Q: The target is a YcfA-like protein from Chloroflexota, with this sequence: MATHDKLIAKWRNNPRDVRFEEIDRVLLRVGFTKRQRGTSHAVYTKDAYRLTIPFRQPHILPVYVRQVLQVLDELQELRDEE

The starting design is a minibinder of 71 residues: SPSKAELKIKKRNLRREFNINLRKYKRRIAAVAALGRKPSESEREEVSLMKSKLYNLKDEEELALEAIAAA

Here is the predicted structure of the unmutated complex.
Amino acid sequence: MATHDKLIAKWRNNPRDVRFEEIDRVLLRVGFTKRQRGTSHAVYTKDAYRLTIPFRQPHILPVYVRQVLQVLDELQELRDEE
Amino acid sequence: SPSKAELKIKKRNLRREFNINLRKYKRRIAAVAALGRKPSESEREEVSLMKSKLYNLKDEEELALEAIAAA
């Protein structure tokens, strides 16, 4: 069971109100490896997936939330096919 | 897995792609600034995506350099 299903549902309903820390927590939980070489962005990788997410306060830009959601949906689809 | 020679070609291509995209980014930033108004959400997202691509290309180049050193 995904322990972050409520948080992901919140993102789908309002992608304008997503904090970087929420994205970070979920991506790390689902198995992404994070690389951060400074204060401008973080890079997350898992298998062939790559997400580069610029920091922004108080919320990240919605385009990156949509990218994350698409990747999470694809990962879930791959898991359901197993 | 790629050979050392393949990694060197990949690294060179990433640096070239970075430079091309850096020029595009600088031109777009200047064009948006020249409008004399607050950028729209679409313009902000476009510019952010262009910058994010630069971040990604730099990161991929650094990974290629690490792989070359390890080979």

Where do the two meet?

A: The binder's second helix lies across target strands, loops and a helix. The site is rich in arginine: the target's R16, R35, R37, R50, R56 and R66 accompany a less polar patch formed by P54, L61, V63 and Y64. All structures and effects described here, whether gains, losses or no change, are computed rather than measured.

Q: What does R44E do to the starting design?

A: The binder's R44, on helix 2, sits close to the target's R56, which is also positive. With glutamate there, the modelled interface improves. E44 forms a salt bridge with R56 and rests against the target's L61. Turning repulsion into attraction probably explains the gain, although some contacts elsewhere come and go. This variant becomes the parent, the best design so far, on which new variants are built and judged.

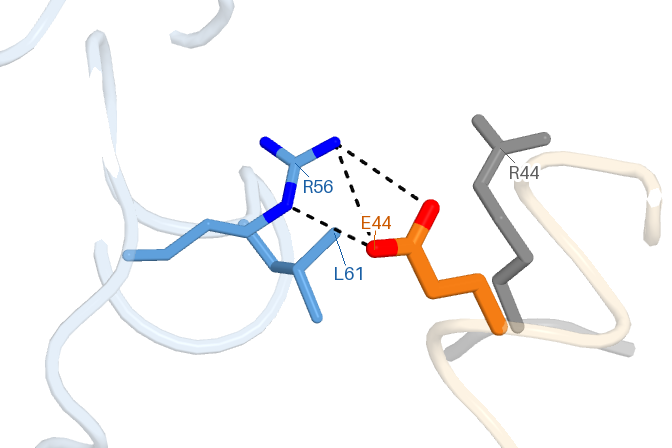
R44E beside target R56 and L61, with the old side chain in gray, the new one in orange and target residues in blue. In every panel, a dashed line is a polar contact in that particular model; the description keeps to bonds found in a majority of the models.

Q: The binder's S48 lies against the target's Y64 and hydrogen-bonds to it through both side chain and backbone. How does S48L fare?

A: It is predicted to bind much more weakly. Leucine touches the target's P54, L61 and Y64, but it has no hydroxyl, and the binder's E44 loses its contacts with target R56 and L61. The larger side chain seems to fit only at its neighbour's expense.

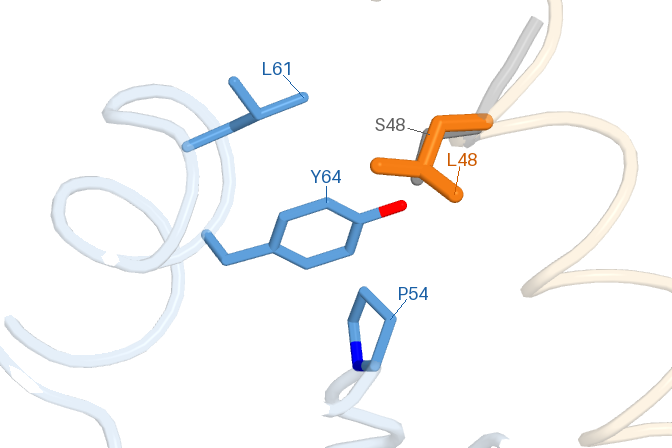
S48L with the target's P54, L61 and Y64.

Q: And S48F, which puts an aromatic ring in place of that serine next to target Y64?

A: Predicted affinity is far lower than the parent's. No reliable binding arrangement emerges, so there are no new contacts to interpret. A reasonable inference is that the helix passes too close to the target here to accommodate a ring.

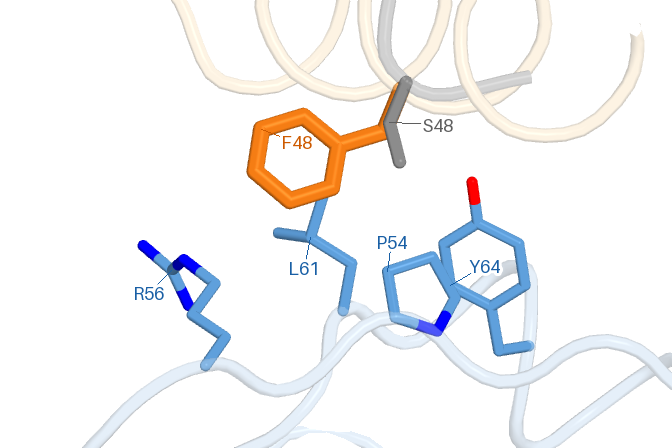
S48F shown with target residues P54, R56, L61 and Y64.

Q: What does the binder's E45 do, and what happens with E45F?

A: E45 lies against the target's L61 and V63, hydrogen-bonds to the V63 backbone and forms a salt bridge with R66. The substitution is predicted to weaken binding greatly. Phenylalanine rests on target R66 and Q67 instead, and the binder's E41 and E44 lose their salt bridges. Without glutamate's polar contacts, the helix apparently slips.

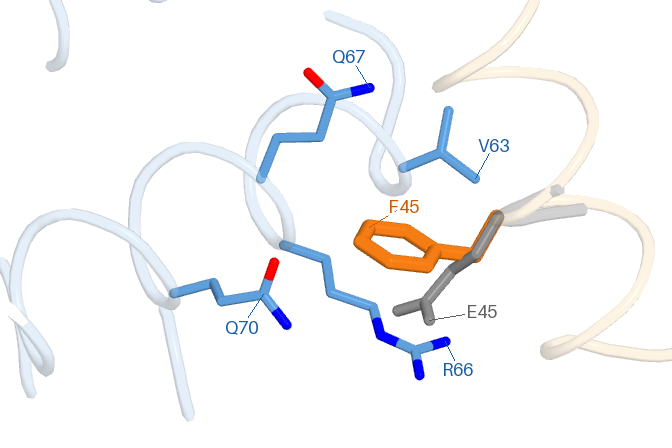
E45F near target V63, R66, Q67 and Q70, with the old binder laid onto the new pose.

Q: Further along helix 2, D59 forms salt bridges with the target's R35, R37 and R50. What about D59G?

A: The modelled interface deteriorates sharply, and the binder cannot be placed with confidence. Glycine removes a negative charge from a cluster of arginines, and its flexibility also tends to destabilize helices. Either effect could contribute.

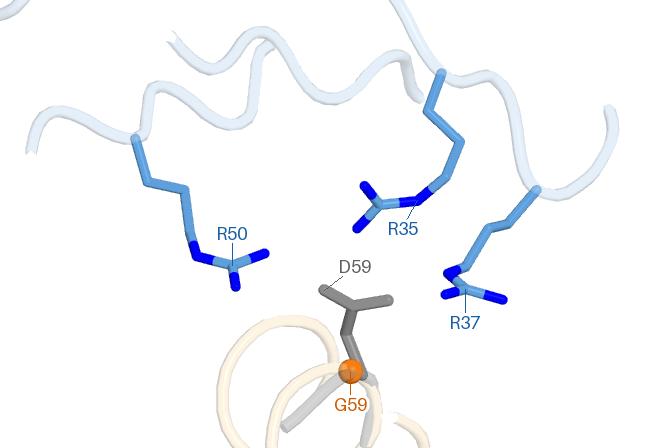
D59G laid onto the parent's pose, with target R35, R37 and R50.

Q: In the parent, the binder's N56 hydrogen-bonds to the target's T52. What is the effect of N56D?

A: This variant is predicted to bind more tightly. Aspartate keeps the hydrogen bond and adds a salt bridge with the target's R50. It has nearly the shape of asparagine, so it probably supplies a complementary charge without needing extra room. The parent now carries R44E+N56D.

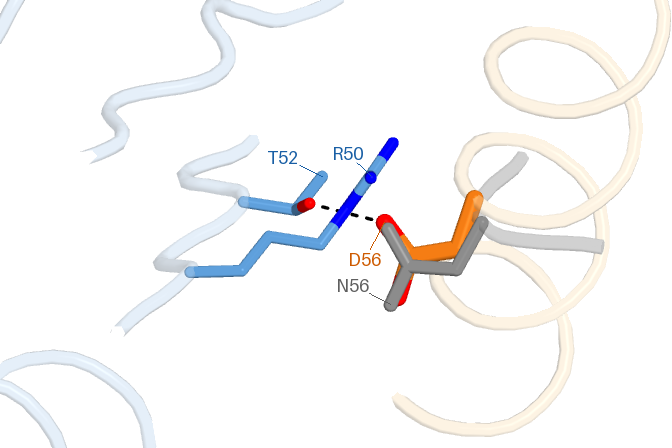
N56D alongside the target's R50 and T52.

Q: The binder's Y55 lies against target S40, H41, T52 and P54. How does Y55S compare?

A: It is predicted to be strongly deleterious, and no dependable pose results. Serine retains a hydroxyl but is far too short to cover the same surface, which suggests that the broad tyrosine ring helps seat the helix.

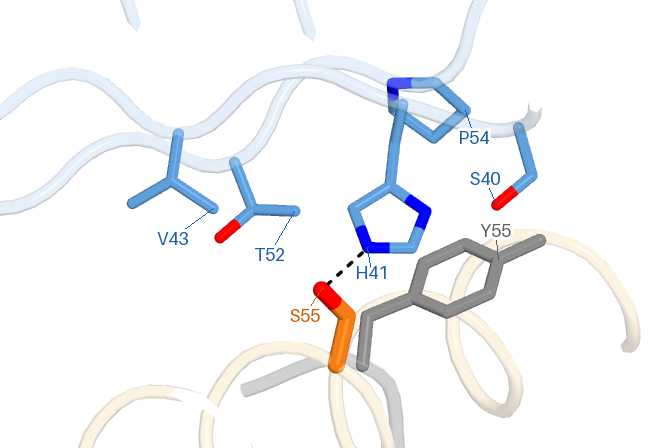
Y55S with target S40, H41, V43, T52 and P54.

Q: E45D shortens the binder side chain that reaches target L61, V63 and R66, while keeping its charge. What follows?

A: Predicted affinity is much lower. Aspartate still pairs with R66 and touches V63, but it loses the hydrogen bond to the V63 backbone and the contact with L61. Charge alone appears insufficient. Glutamate's extra methylene probably lets it reach the backbone near the start of the target helix, where amide groups are often free to donate hydrogen bonds.

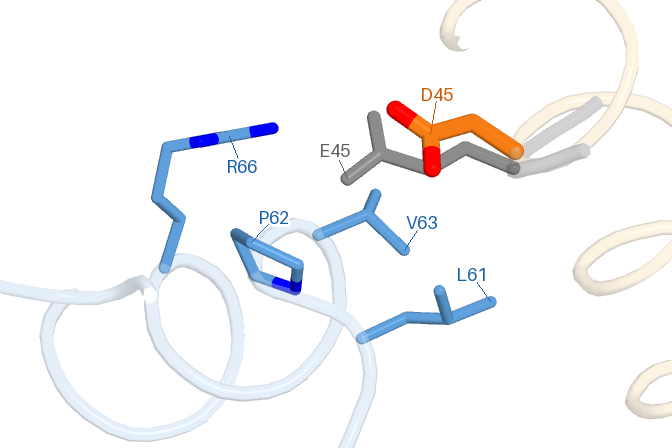
E45D beside target L61, P62, V63 and R66.

Q: The binder's E44 pairs with target R56 and touches L61. What does E44K give?

A: A variant predicted to bind far more weakly, with no trustworthy placement on the target. Lysine puts a positive charge back beside R56, so repulsion is the likely cause. That agrees with the earlier preference for glutamate over arginine here.

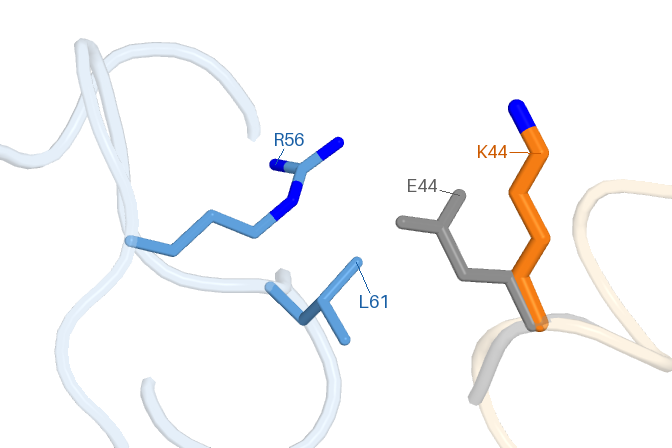
E44K laid onto the parent's pose, next to target R56 and L61.

Q: S48Y offers a hydroxyl, like the binder serine that hydrogen-bonds to target Y64. How does it do?

A: The modelled interface deteriorates severely, leaving the binding geometry uncertain. Tyrosine carries its hydroxyl at the far end of a large ring, so it is unlikely to reproduce serine's bond. Together with leucine and phenylalanine, it points to a shortage of space at this position.

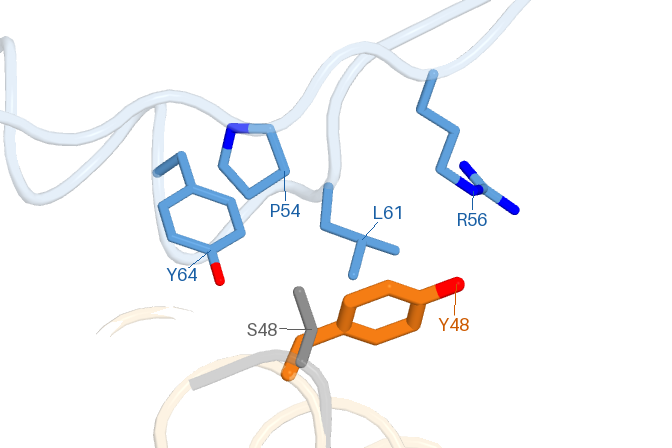
S48Y among the target's P54, R56, L61 and Y64.

Q: What about E45M, an uncharged, flexible replacement for the glutamate that meets target L61, V63 and R66?

A: It is predicted to weaken binding. Methionine touches only V63, and elsewhere the binder's D56 loses its salt bridge with target R50. Methionine has the length, but the likely problem is that it cannot replace the carboxylate's hydrogen bond and charge pairing.

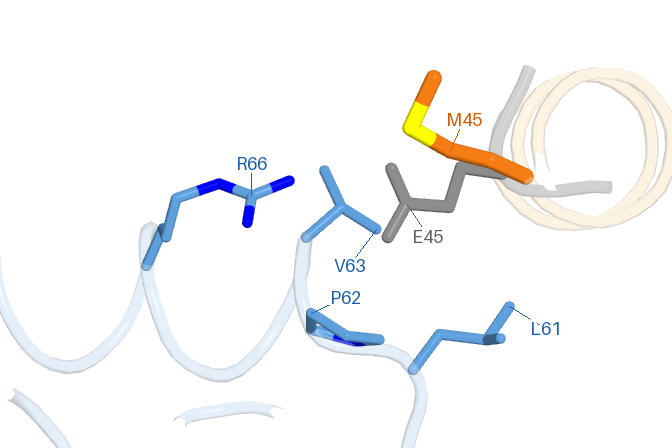
E45M with target L61, P62, V63 and R66.

Q: L22, on the binder's first helix, makes no consistent contact with the target. What does L22Y do?

A: The substitution is predicted to be about neutral. Tyrosine makes no lasting contact either, presumably because the position lies away from the interface. The parent keeps its leucine.

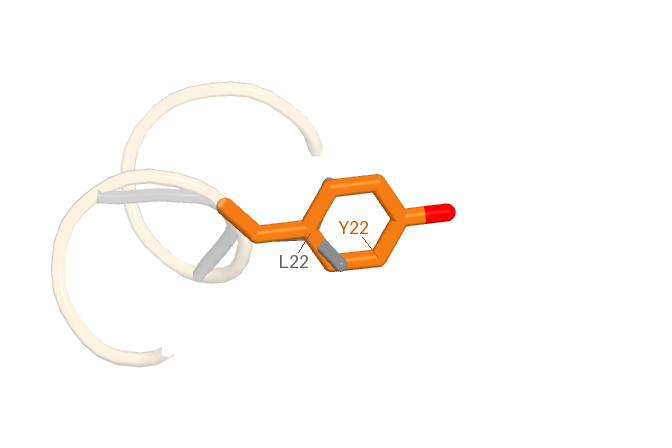
L22Y on the binder, with no target residue close enough to be drawn.

Q: Back on helix 2, Y55N puts an amide in place of the ring that covers target S40, H41, T52 and P54. What is the result?

A: The variant is predicted to bind much more weakly, and its position on the target is unresolved. Asparagine, like serine, is small and polar, so both results suggest that this spot needs tyrosine's large, flat surface.

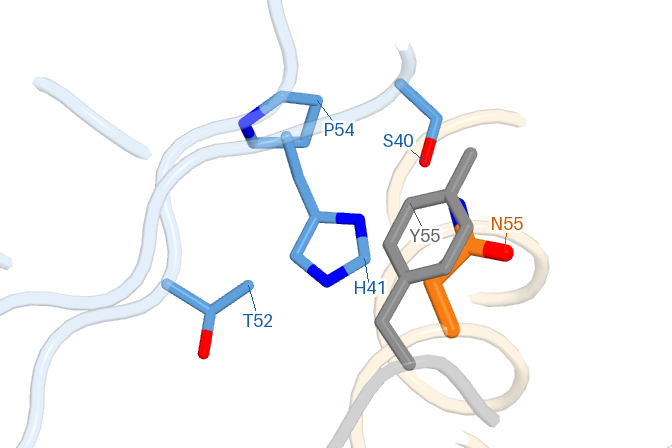
Y55N with target S40, H41, T52 and P54.

Q: The binder's E60 only grazes the target's R50. How does E60Q turn out?

A: Predicted affinity is much higher. Glutamine settles against R50, the binder's D59 gains packing with target R35 and V43, and the binder's S52 gains a hydrogen bond to the backbone of target T52. The contacts do not fully explain so large an effect. Possibly, with the binder's D56 and D59 already serving R50, another acid mainly repels its neighbours, and a neutral amide relieves that. The parent becomes R44E+N56D+E60Q.

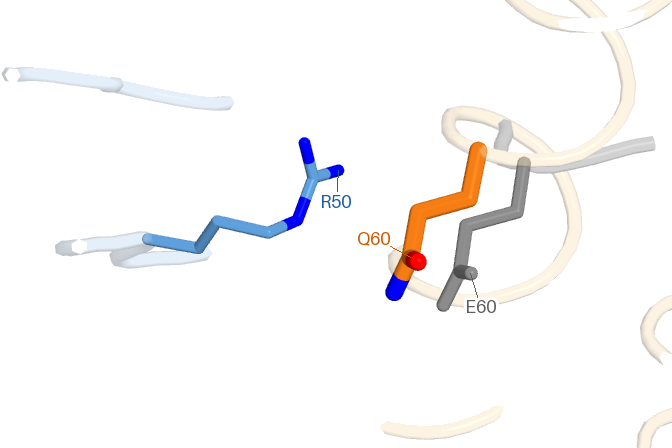
E60Q beside the target's R50.

Q: Besides that bond to the target's T52, the binder's S52 sits against target P54 and Y64. What about S52R?

A: The modelled interface deteriorates greatly. The binder adopts a different pose, in which the arginine has no regular partner on the target. A long, positive side chain probably fits neither the space that serine occupies nor the charge of the site.

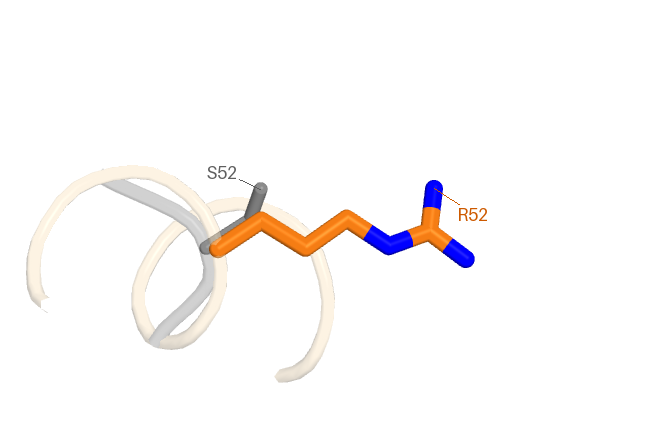
S52R with the old binder laid onto the new pose and no target residue close enough to be drawn.

Q: E45W places tryptophan where the binder's glutamate engages target L61, V63 and R66. How does it compare?

A: It is predicted to be deleterious. Tryptophan spreads over the target's L61, P62, V63 and R66, but makes neither the backbone hydrogen bond nor the salt bridge. The wider packing apparently does not repay their loss.

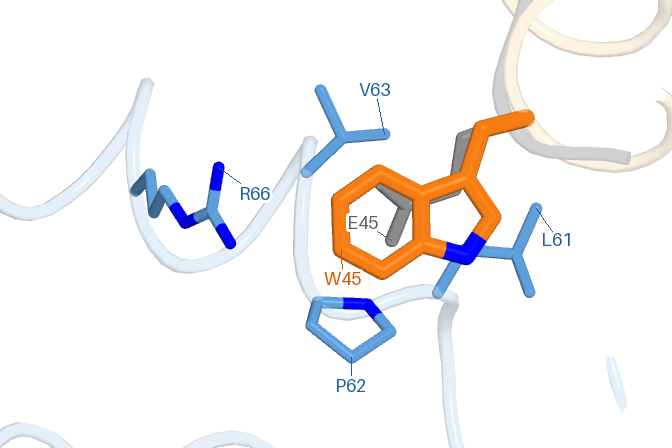
E45W with target L61, P62, V63 and R66.

Q: And E45K, which reverses the charge of that glutamate, the partner of target R66 and the V63 backbone?

A: Predicted affinity is far lower, and no convincing complex emerges. Lysine cannot accept the backbone hydrogen bond and would probably be repelled by R66. The parent retains E45.

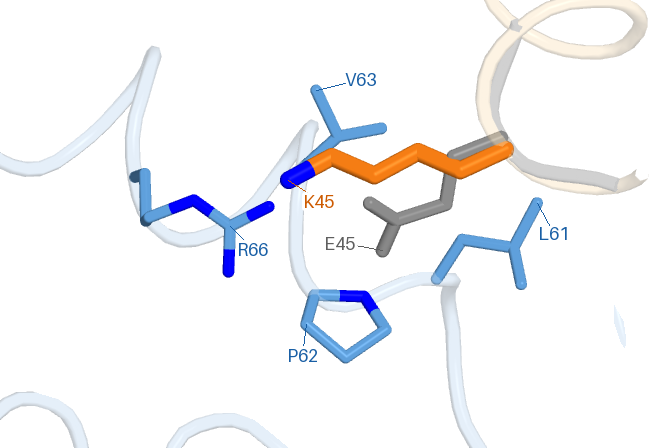
E45K laid onto the parent's pose, with target L61, P62, V63 and R66.

Q: Which design ranks best overall?

A: R44E+N56D+E60Q, which has a confidently modelled interface and is predicted to bind much more tightly than the starting design. Its sequence is: SPSKAELKIKKRNLRREFNINLRKYKRRIAAVAALGRKPSESEEEEVSLMKSKLYDLKDQEELALEAIAAA

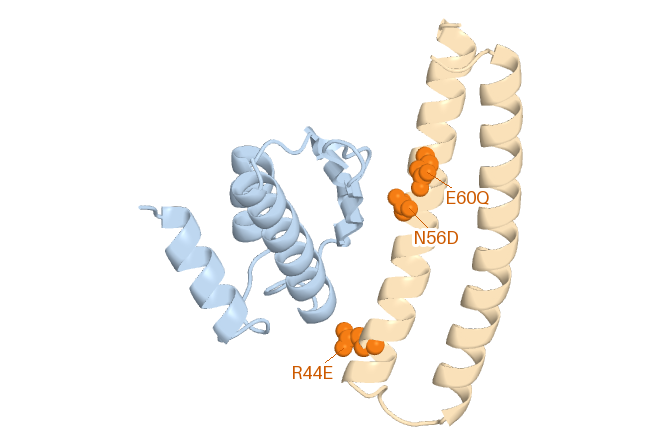
The whole final complex, with the target in pale blue, the binder in pale orange and the side chains from R44E+N56D+E60Q as orange spheres.

Q: What does this target want from a binder?

A: The predictions favor a helix with acids placed to meet the target's arginines. At one end, the binder's E41, E44 and E45 pair with target R16, R56 and R66, respectively. At the other, the binder's D56, D59, E62 and E66 engage target R35, R37 and R50. Binder position 45 appears to need both the charge and the reach of glutamate, while position 60 does better with neutral glutamine, so more negative charge is not always preferred.

Between those ends, the predictions favor small serines at binder positions 48 and 52, close to target Y64, and tyrosine at 55, against target H41 and T52. The binder's L49 and L63 add packing, though, like E41, E62 and E66, they are not varied here. The changes to avoid in the binder are positive charge at 44 or 45, bulk at 48, arginine at 52, small polar residues at 55 and glycine at 59.